Student: The target is the lysozyme inhibitor LprI-like N-terminal domain-containing protein from Cupriavidus: MIVKHAAALAVLAGACQFANAADCMEQAVTTVQMQSCAQETFDAANAEYAQEYRKLTKVLNARERQQLNASQKSFLEYQRRACELETGRTAGGSIGGVAVQLCQARLTQWRTGELKRLTDCQEGDVSCRRP

The starting nanobody, numbered sequentially along its chain, is: QVQLVESGGGLVQPGGSLRLSCAASGFTIGSYSMAWFRQAPGKEREGVSWLNGLDGSTTYVDSVKDRFTISRHNANNTVYLQMNMLKPEDTAIYYCAAGNIAIENITVDEVFYWGQGTQVTVSS

Here is the predicted structure of the unmutated complex.
Amino acid sequence: MIVKHAAALAVLAGACQFANAADCMEQAVTTVQMQSCAQETFDAANAEYAQEYRKLTKVLNARERQQLNASQKSFLEYQRRACELETGRTAGGSIGGVAVQLCQARLTQWRTGELKRLTDCQEGDVSCRRP
Amino acid sequence: QVQLVESGGGLVQPGGSLRLSCAASGFTIGSYSMAWFRQAPGKEREGVSWLNGLDGSTTYVDSVKDRFTISRHNANNTVYLQMNMLKPEDTAIYYCAAGNIAIENITVDEVFYWGQGTQVTVSS
Repeated sequence: MIVKHAAALAVLAGACQFANAADCMEQAVTTVQMQSCAQETFDAANAEYAQEYRKLTKVLNARERQQLNASQKSFLEYQRRACELETGRTAGGSIGGVAVQLCQARLTQWRTGELKRLTDCQEGDVSCRRP
Repeated sequence: QVQLVESGGGLVQPGGSLRLSCAASGFTIGSYSMAWFRQAPGKEREGVSWLNGLDGSTTYVDSVKDRFTISRHNANNTVYLQMNMLKPEDTAIYYCAAGNIAIENITVDEVFYWGQGTQVTVSS
């Protein structure tokens, strides 16, 4: 009898239906659901960011890594202030925390794109002007 | 749902040891830099120990160096703080924290996720 394995597969398929933030937030009707969705959205953005950051550090020399680290500190300060301005609030466990996290996720996704561009730089590429 | 849940706090005599655990759910600790903070009565929350998410290196404030050890176990998504030679001055609520993987010694303002805290009391 194969019934027990079919039930497990159905549960896993259901869990994968929330693939992006727009779908998740459109279906959320409670504060708890909105908070969970914002957290998932931010964590997904952060996971991709972390992967790309690691890739970039492996192709940079020590000076370039120091420059990257300094730029990253500036980005995080910008992100915090920009998201406070955009939402009018700081992060928390309330509905204001949801908006801040979604803003942070969006800026993290943008930063990840910039890191990918730097990672894709090759020696002699005129669009990348590293010394 | 993202959670950081601390455990292992309690009452201990001076010179004793405690091991704090911080179990993370809803995210993977390997994508973050992790830290322990503490807040003593009447004081501001301060960083105690940090674990760099990029290379796993560790940093400590001078007052706990050589007494405390931060570590992580990726398979169970948990961060630990081994606290040895405890002093009355170590009495505080201890908080687990997660922040950007690229920042070493994350500050309070750079924390994305906080735990609820666990009380450590070192009584003479």

Tutor: Every structure and binding effect here is computed, not measured.

Student: The first mutant changes the binder's phenylalanine 27 to leucine and tyrosine 32 to arginine, in CDR1. Both original residues touch target Asp43, Tyr32 through a hydrogen bond, and Tyr32 also lies against target Asn46. Would it bind better or worse?

Tutor: Far worse, by prediction. Arg32 forms a salt bridge with target Asp43, but Leu27 has no lasting contact, and binder Ser31 and Asn100 lose their original hydrogen bonds. The charge pair may not make up for two lost rings. The starting design remains the reference.

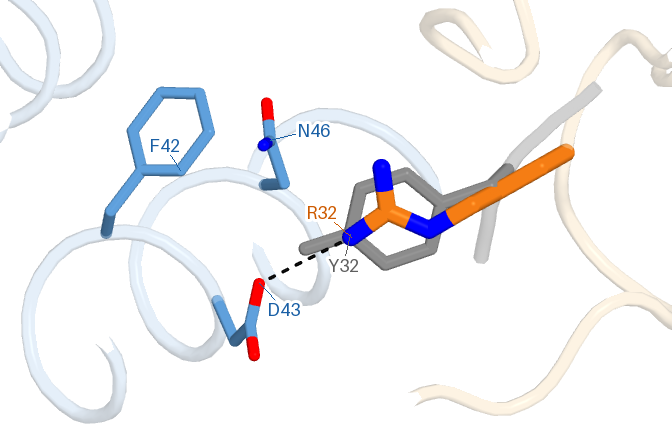
Tyrosine 32 to arginine beside target Phe42, Asp43 and Asn46, with the old side chain gray, the new orange and target residues blue. In every panel, a dashed line is a polar contact in that particular model; a bond that most other predictions lack is treated as absent in the text.

Student: Would phenylalanine 27 to asparagine, with isoleucine 103 to glutamine, be a gain or a loss? Ile103, in CDR3, rests on target Lys73 and Leu76.

Tutor: Neither is predicted, so the reference stays. Asn27 only grazes target Asp43 and Ala47, while Gln103 keeps Leu76 but loses Lys73. New hydrogen bonds from binder Gln1 and Tyr113 may offset the lost packing.

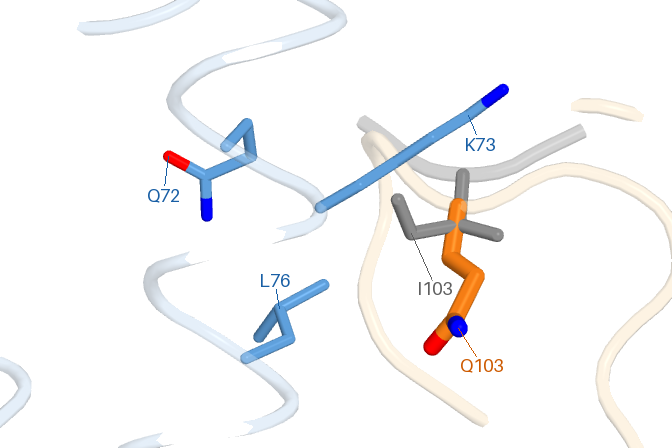
Isoleucine 103 to glutamine beside target Gln72, Lys73 and Leu76.

Student: Evaluate asparagine 105 to aspartate, at a CDR3 position with no stable target contact: better binder, worse or equivalent?

Tutor: Equivalent in the model, and not kept. Asp105 also stays clear of the target, so its charge probably has little to act on.

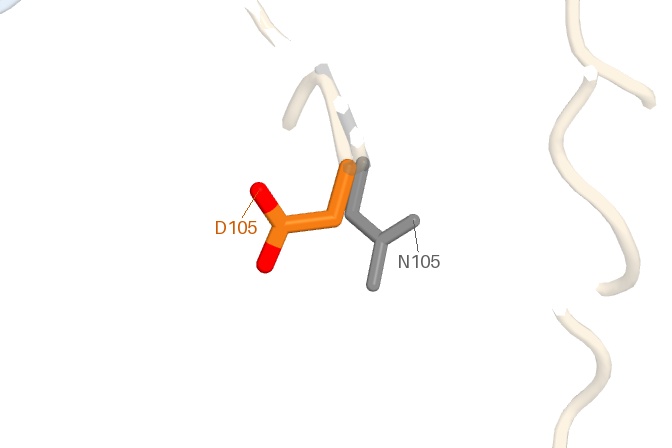
Asparagine 105 to aspartate, with no target residue close enough to draw.

Student: How would you describe the impact of phenylalanine 27 to leucine with glycine 30 to proline? Gly30's backbone hydrogen-bonds to target Arg54.

Tutor: Predicted to be negligible, leaving the reference unchanged. Pro30 preserves that bond, and Leu27 just brushes target Asp43. Since leucine is tolerated here, Arg32 becomes the likelier cause of the first mutant's drop.

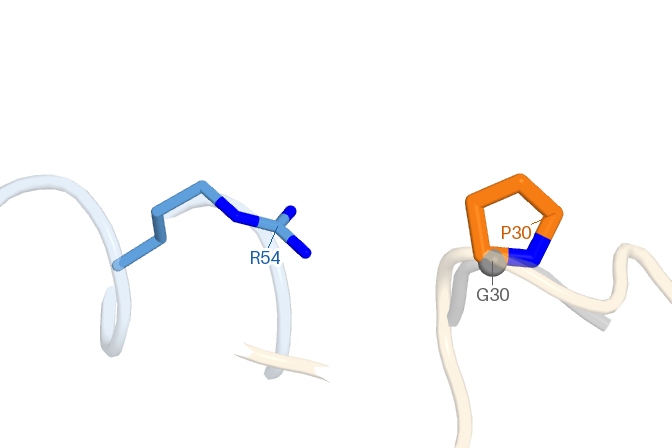
Glycine 30 to proline beside target Arg54.

Student: Does serine 33 to asparagine, with phenylalanine 112 to aspartate, favour binding or disfavour it? Ser33, in CDR1, has no regular contact, while Phe112, in CDR3, sits against target Phe42.

Tutor: It disfavours predicted binding and is dropped. The nanobody takes a different pose, with Asn33 still out of contact and Asp112 only skimming target Lys73 and Leu76. A carboxylate is a poor partner for a phenyl ring, so I suspect Asp112, though this pair cannot separate the two.

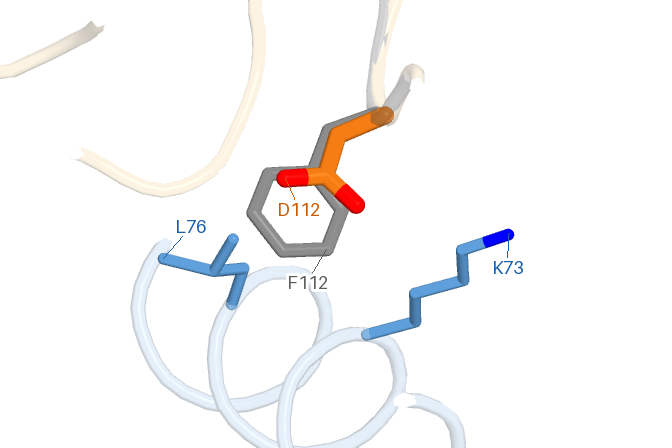
Phenylalanine 112 to aspartate near target Lys73 and Leu76, with the old binder laid onto the new pose.

Student: Does alanine 102 to isoleucine, with phenylalanine 112 to tyrosine, outperform the reference? Ala102, in CDR3, nestles against target Tyr53 and Gln72, and its backbone hydrogen-bonds to Asn69.

Tutor: No, they are expected to perform alike, so the reference stands. Ile102 loses the bond but keeps both packing partners and adds target Leu76. Tyr112 still meets target Phe42, presumably because it retains an aromatic ring.

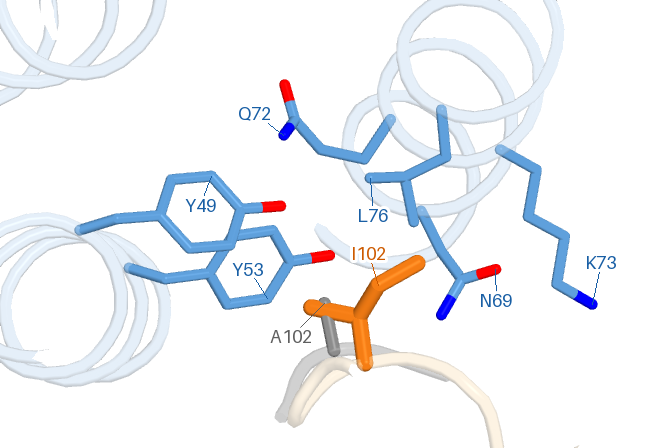
Alanine 102 to isoleucine among target Tyr49, Tyr53, Asn69, Gln72, Lys73 and Leu76.

Student: Would binding be better or worse after glycine 53 to aspartate and phenylalanine 112 to methionine? Gly53, in CDR2, bonds to target Arg54 through its backbone.

Tutor: Worse, the prediction says, so neither is kept. Asp53 retains that bond and adds a salt bridge to Arg54, and Met112 still touches target Phe42. However, binder Asn100 loses its hold on target Tyr49. Either the added side chain at 53 or the missing ring at 112 could be responsible.

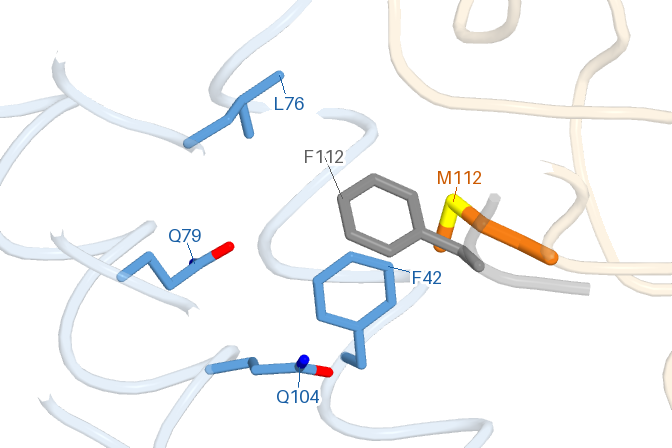
Phenylalanine 112 to methionine near target Phe42, Leu76, Gln79 and Gln104.

Student: Would alanine 102 to valine alone be a gain or a loss, given alanine's contacts with target Tyr53, Gln72 and Asn69?

Tutor: A predicted loss, so alanine stays. Val102 lies against target Tyr49 and Tyr53 but gives up Gln72 and Asn69. Bulk alone is an unlikely reason, since the larger isoleucine is tolerated alongside Tyr112. Isoleucine keeps Gln72, which may be the difference.

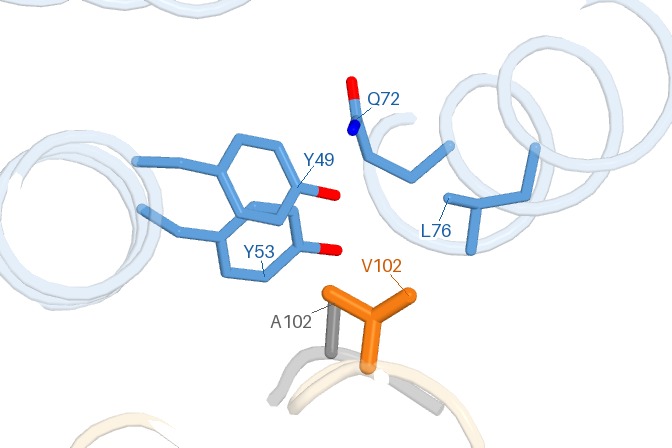
Alanine 102 to valine beside target Tyr49, Tyr53, Gln72 and Leu76.

Student: Evaluate threonine 107 to serine, where the CDR3 threonine has no lasting target contact: better, worse or equivalent?

Tutor: Equivalent, as computed, and not adopted. Ser107 is also away from the target, where removing a methyl group probably matters little.

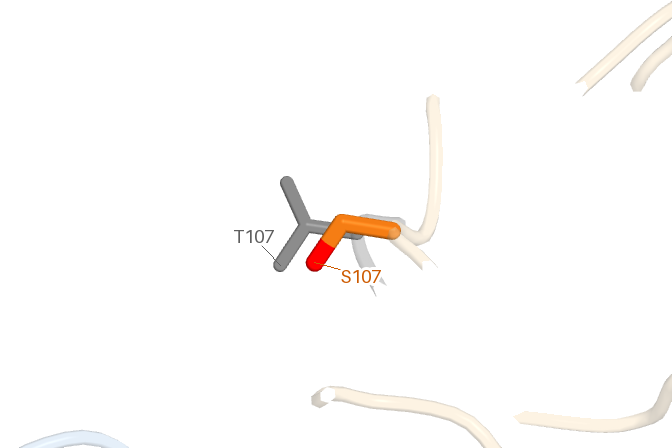
Threonine 107 to serine, with no target residue close enough to draw.

Student: What is the impact of isoleucine 103 to methionine, at the position touching target Lys73 and Leu76?

Tutor: Most likely negligible in the model, so isoleucine stays. Met103 keeps both contacts. Together with the glutamine mutant, this suggests that several side chains with enough carbon to lie against Leu76 will serve.

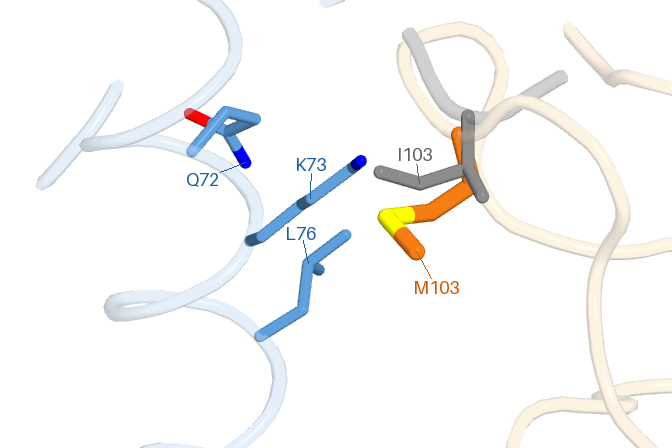
Isoleucine 103 to methionine beside target Gln72, Lys73 and Leu76.

Student: Does serine 31 to asparagine, with aspartate 109 to asparagine, favour binding or disfavour it? Ser31, in CDR1, makes a backbone hydrogen bond to target Asn46, and Asp109, in CDR3, only grazes target Arg80.

Tutor: It favours predicted binding, and this mutant becomes the reference. Asn31 keeps the bond and also settles against target Ala47 and Ala50, whose small side chains plausibly leave it room. Binder Leu54 gains a backbone bond to target Arg54, while Asn109 remains marginal. The contacts point toward Asn31, but neither replacement is isolated.

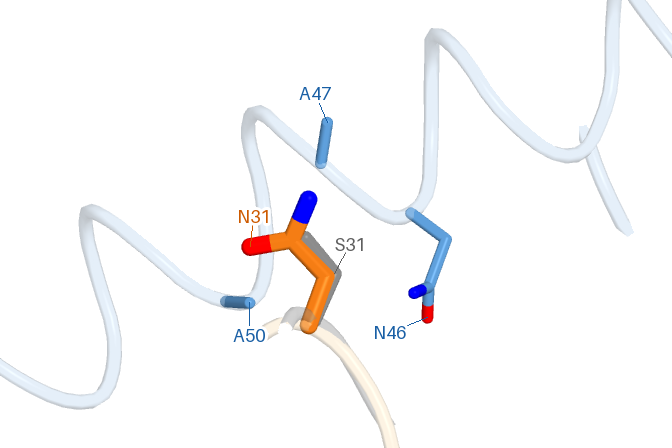
Serine 31 to asparagine beside target Asn46, Ala47 and Ala50.

Student: Does alanine 102 to proline, with phenylalanine 112 to aspartate, outperform this reference? Here Ala102 touches target Tyr53 and bonds to Asn69, while Phe112 rests on target Phe42.

Tutor: No, it is predicted to underperform by a wide margin, and is discarded. The pose shifts, Pro102 barely reaches target Tyr49, Gln72 and Leu76, and Asp112 has no stable contact. Proline restricts the backbone and lacks an amide hydrogen, which may distort the loop. Both Asp112 mutants move and fare worse, adding to the suspicion of that replacement.

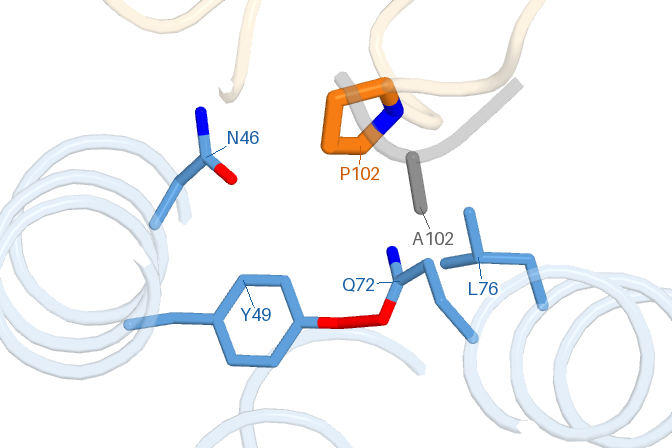
Alanine 102 to proline near target Asn46, Tyr49, Gln72 and Leu76, with the old binder laid onto the new pose.

Student: Would binding be better or worse after serine 33 to asparagine alone? Ser33 still has no regular target contact.

Tutor: Better, by prediction, making this the new reference. Asn33 makes no steady contact either, but packing appears between binder Leu54 and target Arg54, binder Asn100 and target Gln72, and binder Ile101 and target Tyr53. Meanwhile binder Asn31, Asn100 and Ala102 each lose a hydrogen bond. The effect seems indirect, perhaps through loop positioning, and further implicates Asp112 in their earlier pairing.

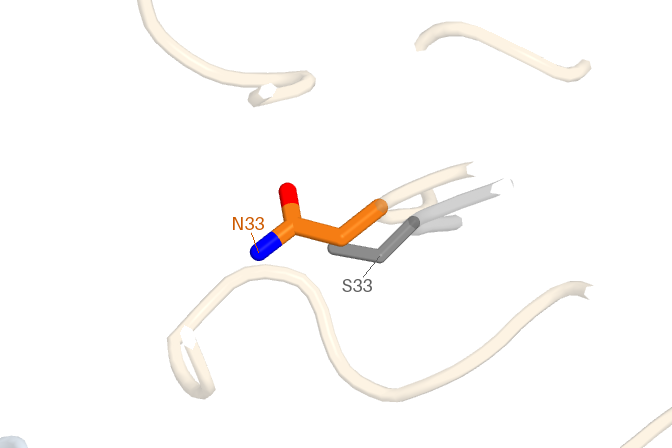
Serine 33 to asparagine, with no target residue close enough to draw.

Student: Would glycine 30 to serine be a gain or a loss, with Gly30's backbone bonded to target Arg54?

Tutor: Neither, in the model, so glycine stays. Ser30 keeps the bond, as proline does. A backbone contact probably asks little of the side chain here.

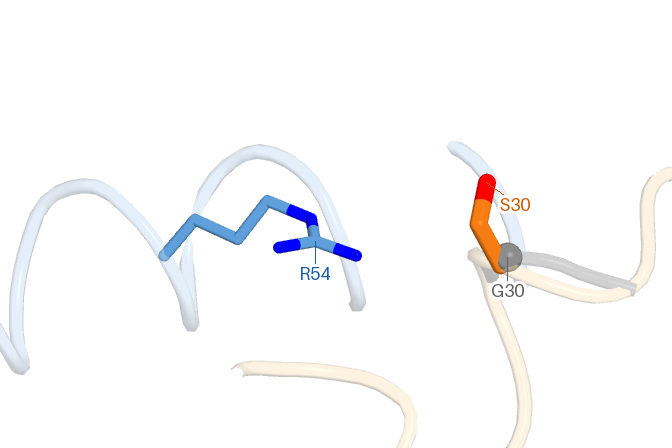
Glycine 30 to serine beside target Arg54.

Student: Evaluate asparagine 31 to glutamine, where asparagine lies against target Ala47 and Ala50: better, worse or equivalent?

Tutor: A worse binder is predicted, so asparagine stays. Gln31 keeps Ala50 but loses Ala47. One extra methylene seems to spoil the fit over both alanines.

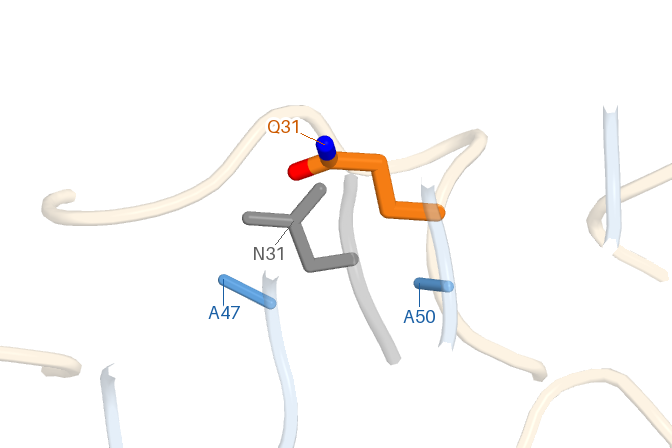
Asparagine 31 to glutamine beside target Ala47 and Ala50.

Student: Which design is best overall?

Tutor: The one combining serine 31, serine 33 and aspartate 109 each replaced by asparagine. It has a confidently modelled interface and is predicted to bind far better than the start: QVQLVESGGGLVQPGGSLRLSCAASGFTIGNYNMAWFRQAPGKEREGVSWLNGLDGSTTYVDSVKDRFTISRHNANNTVYLQMNMLKPEDTAIYYCAAGNIAIENITVNEVFYWGQGTQVTVSS

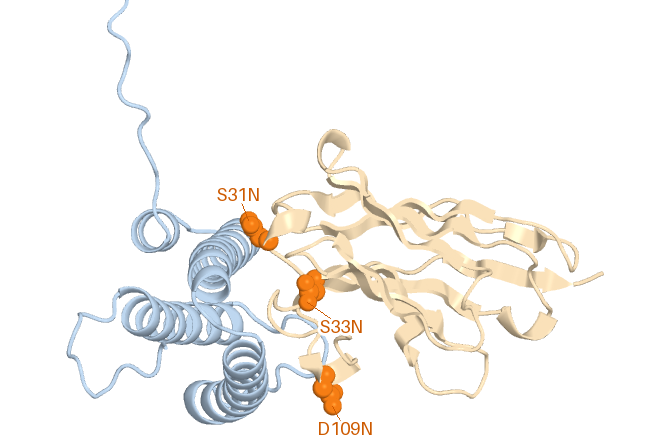
The final complex, with the target pale blue, the binder pale orange and side chains differing from the start as orange spheres.

Student: What does this target want from a binder?

Tutor: The predictions favour close packing against its helices. Binder residues 100 to 103 cover target Tyr49, Tyr53, Gln72, Lys73 and Leu76, with alanine suiting 102 and isoleucine or methionine suiting 103. They favour an aromatic ring at 112 against target Phe42, which binder Tyr113 also touches, and binder Glu110 pairs with target Lys73.

In CDR1, they favour asparagine at 31 over target Ala47 and Ala50, tyrosine at 32 bonding to target Asp43, and asparagine at 33 as indirect support. The binder's backbone at 30, 53 and 54 holds target Arg54. Binder positions 27, 30, 105 and 107 appear tolerant.

They disfavour glutamine at 31, valine at 102 and, on evidence from paired replacements, proline at 102 and aspartate at 112. An added salt bridge is no guarantee either: the mutants carrying Arg32 or Asp53 each form one, yet are predicted to bind worse.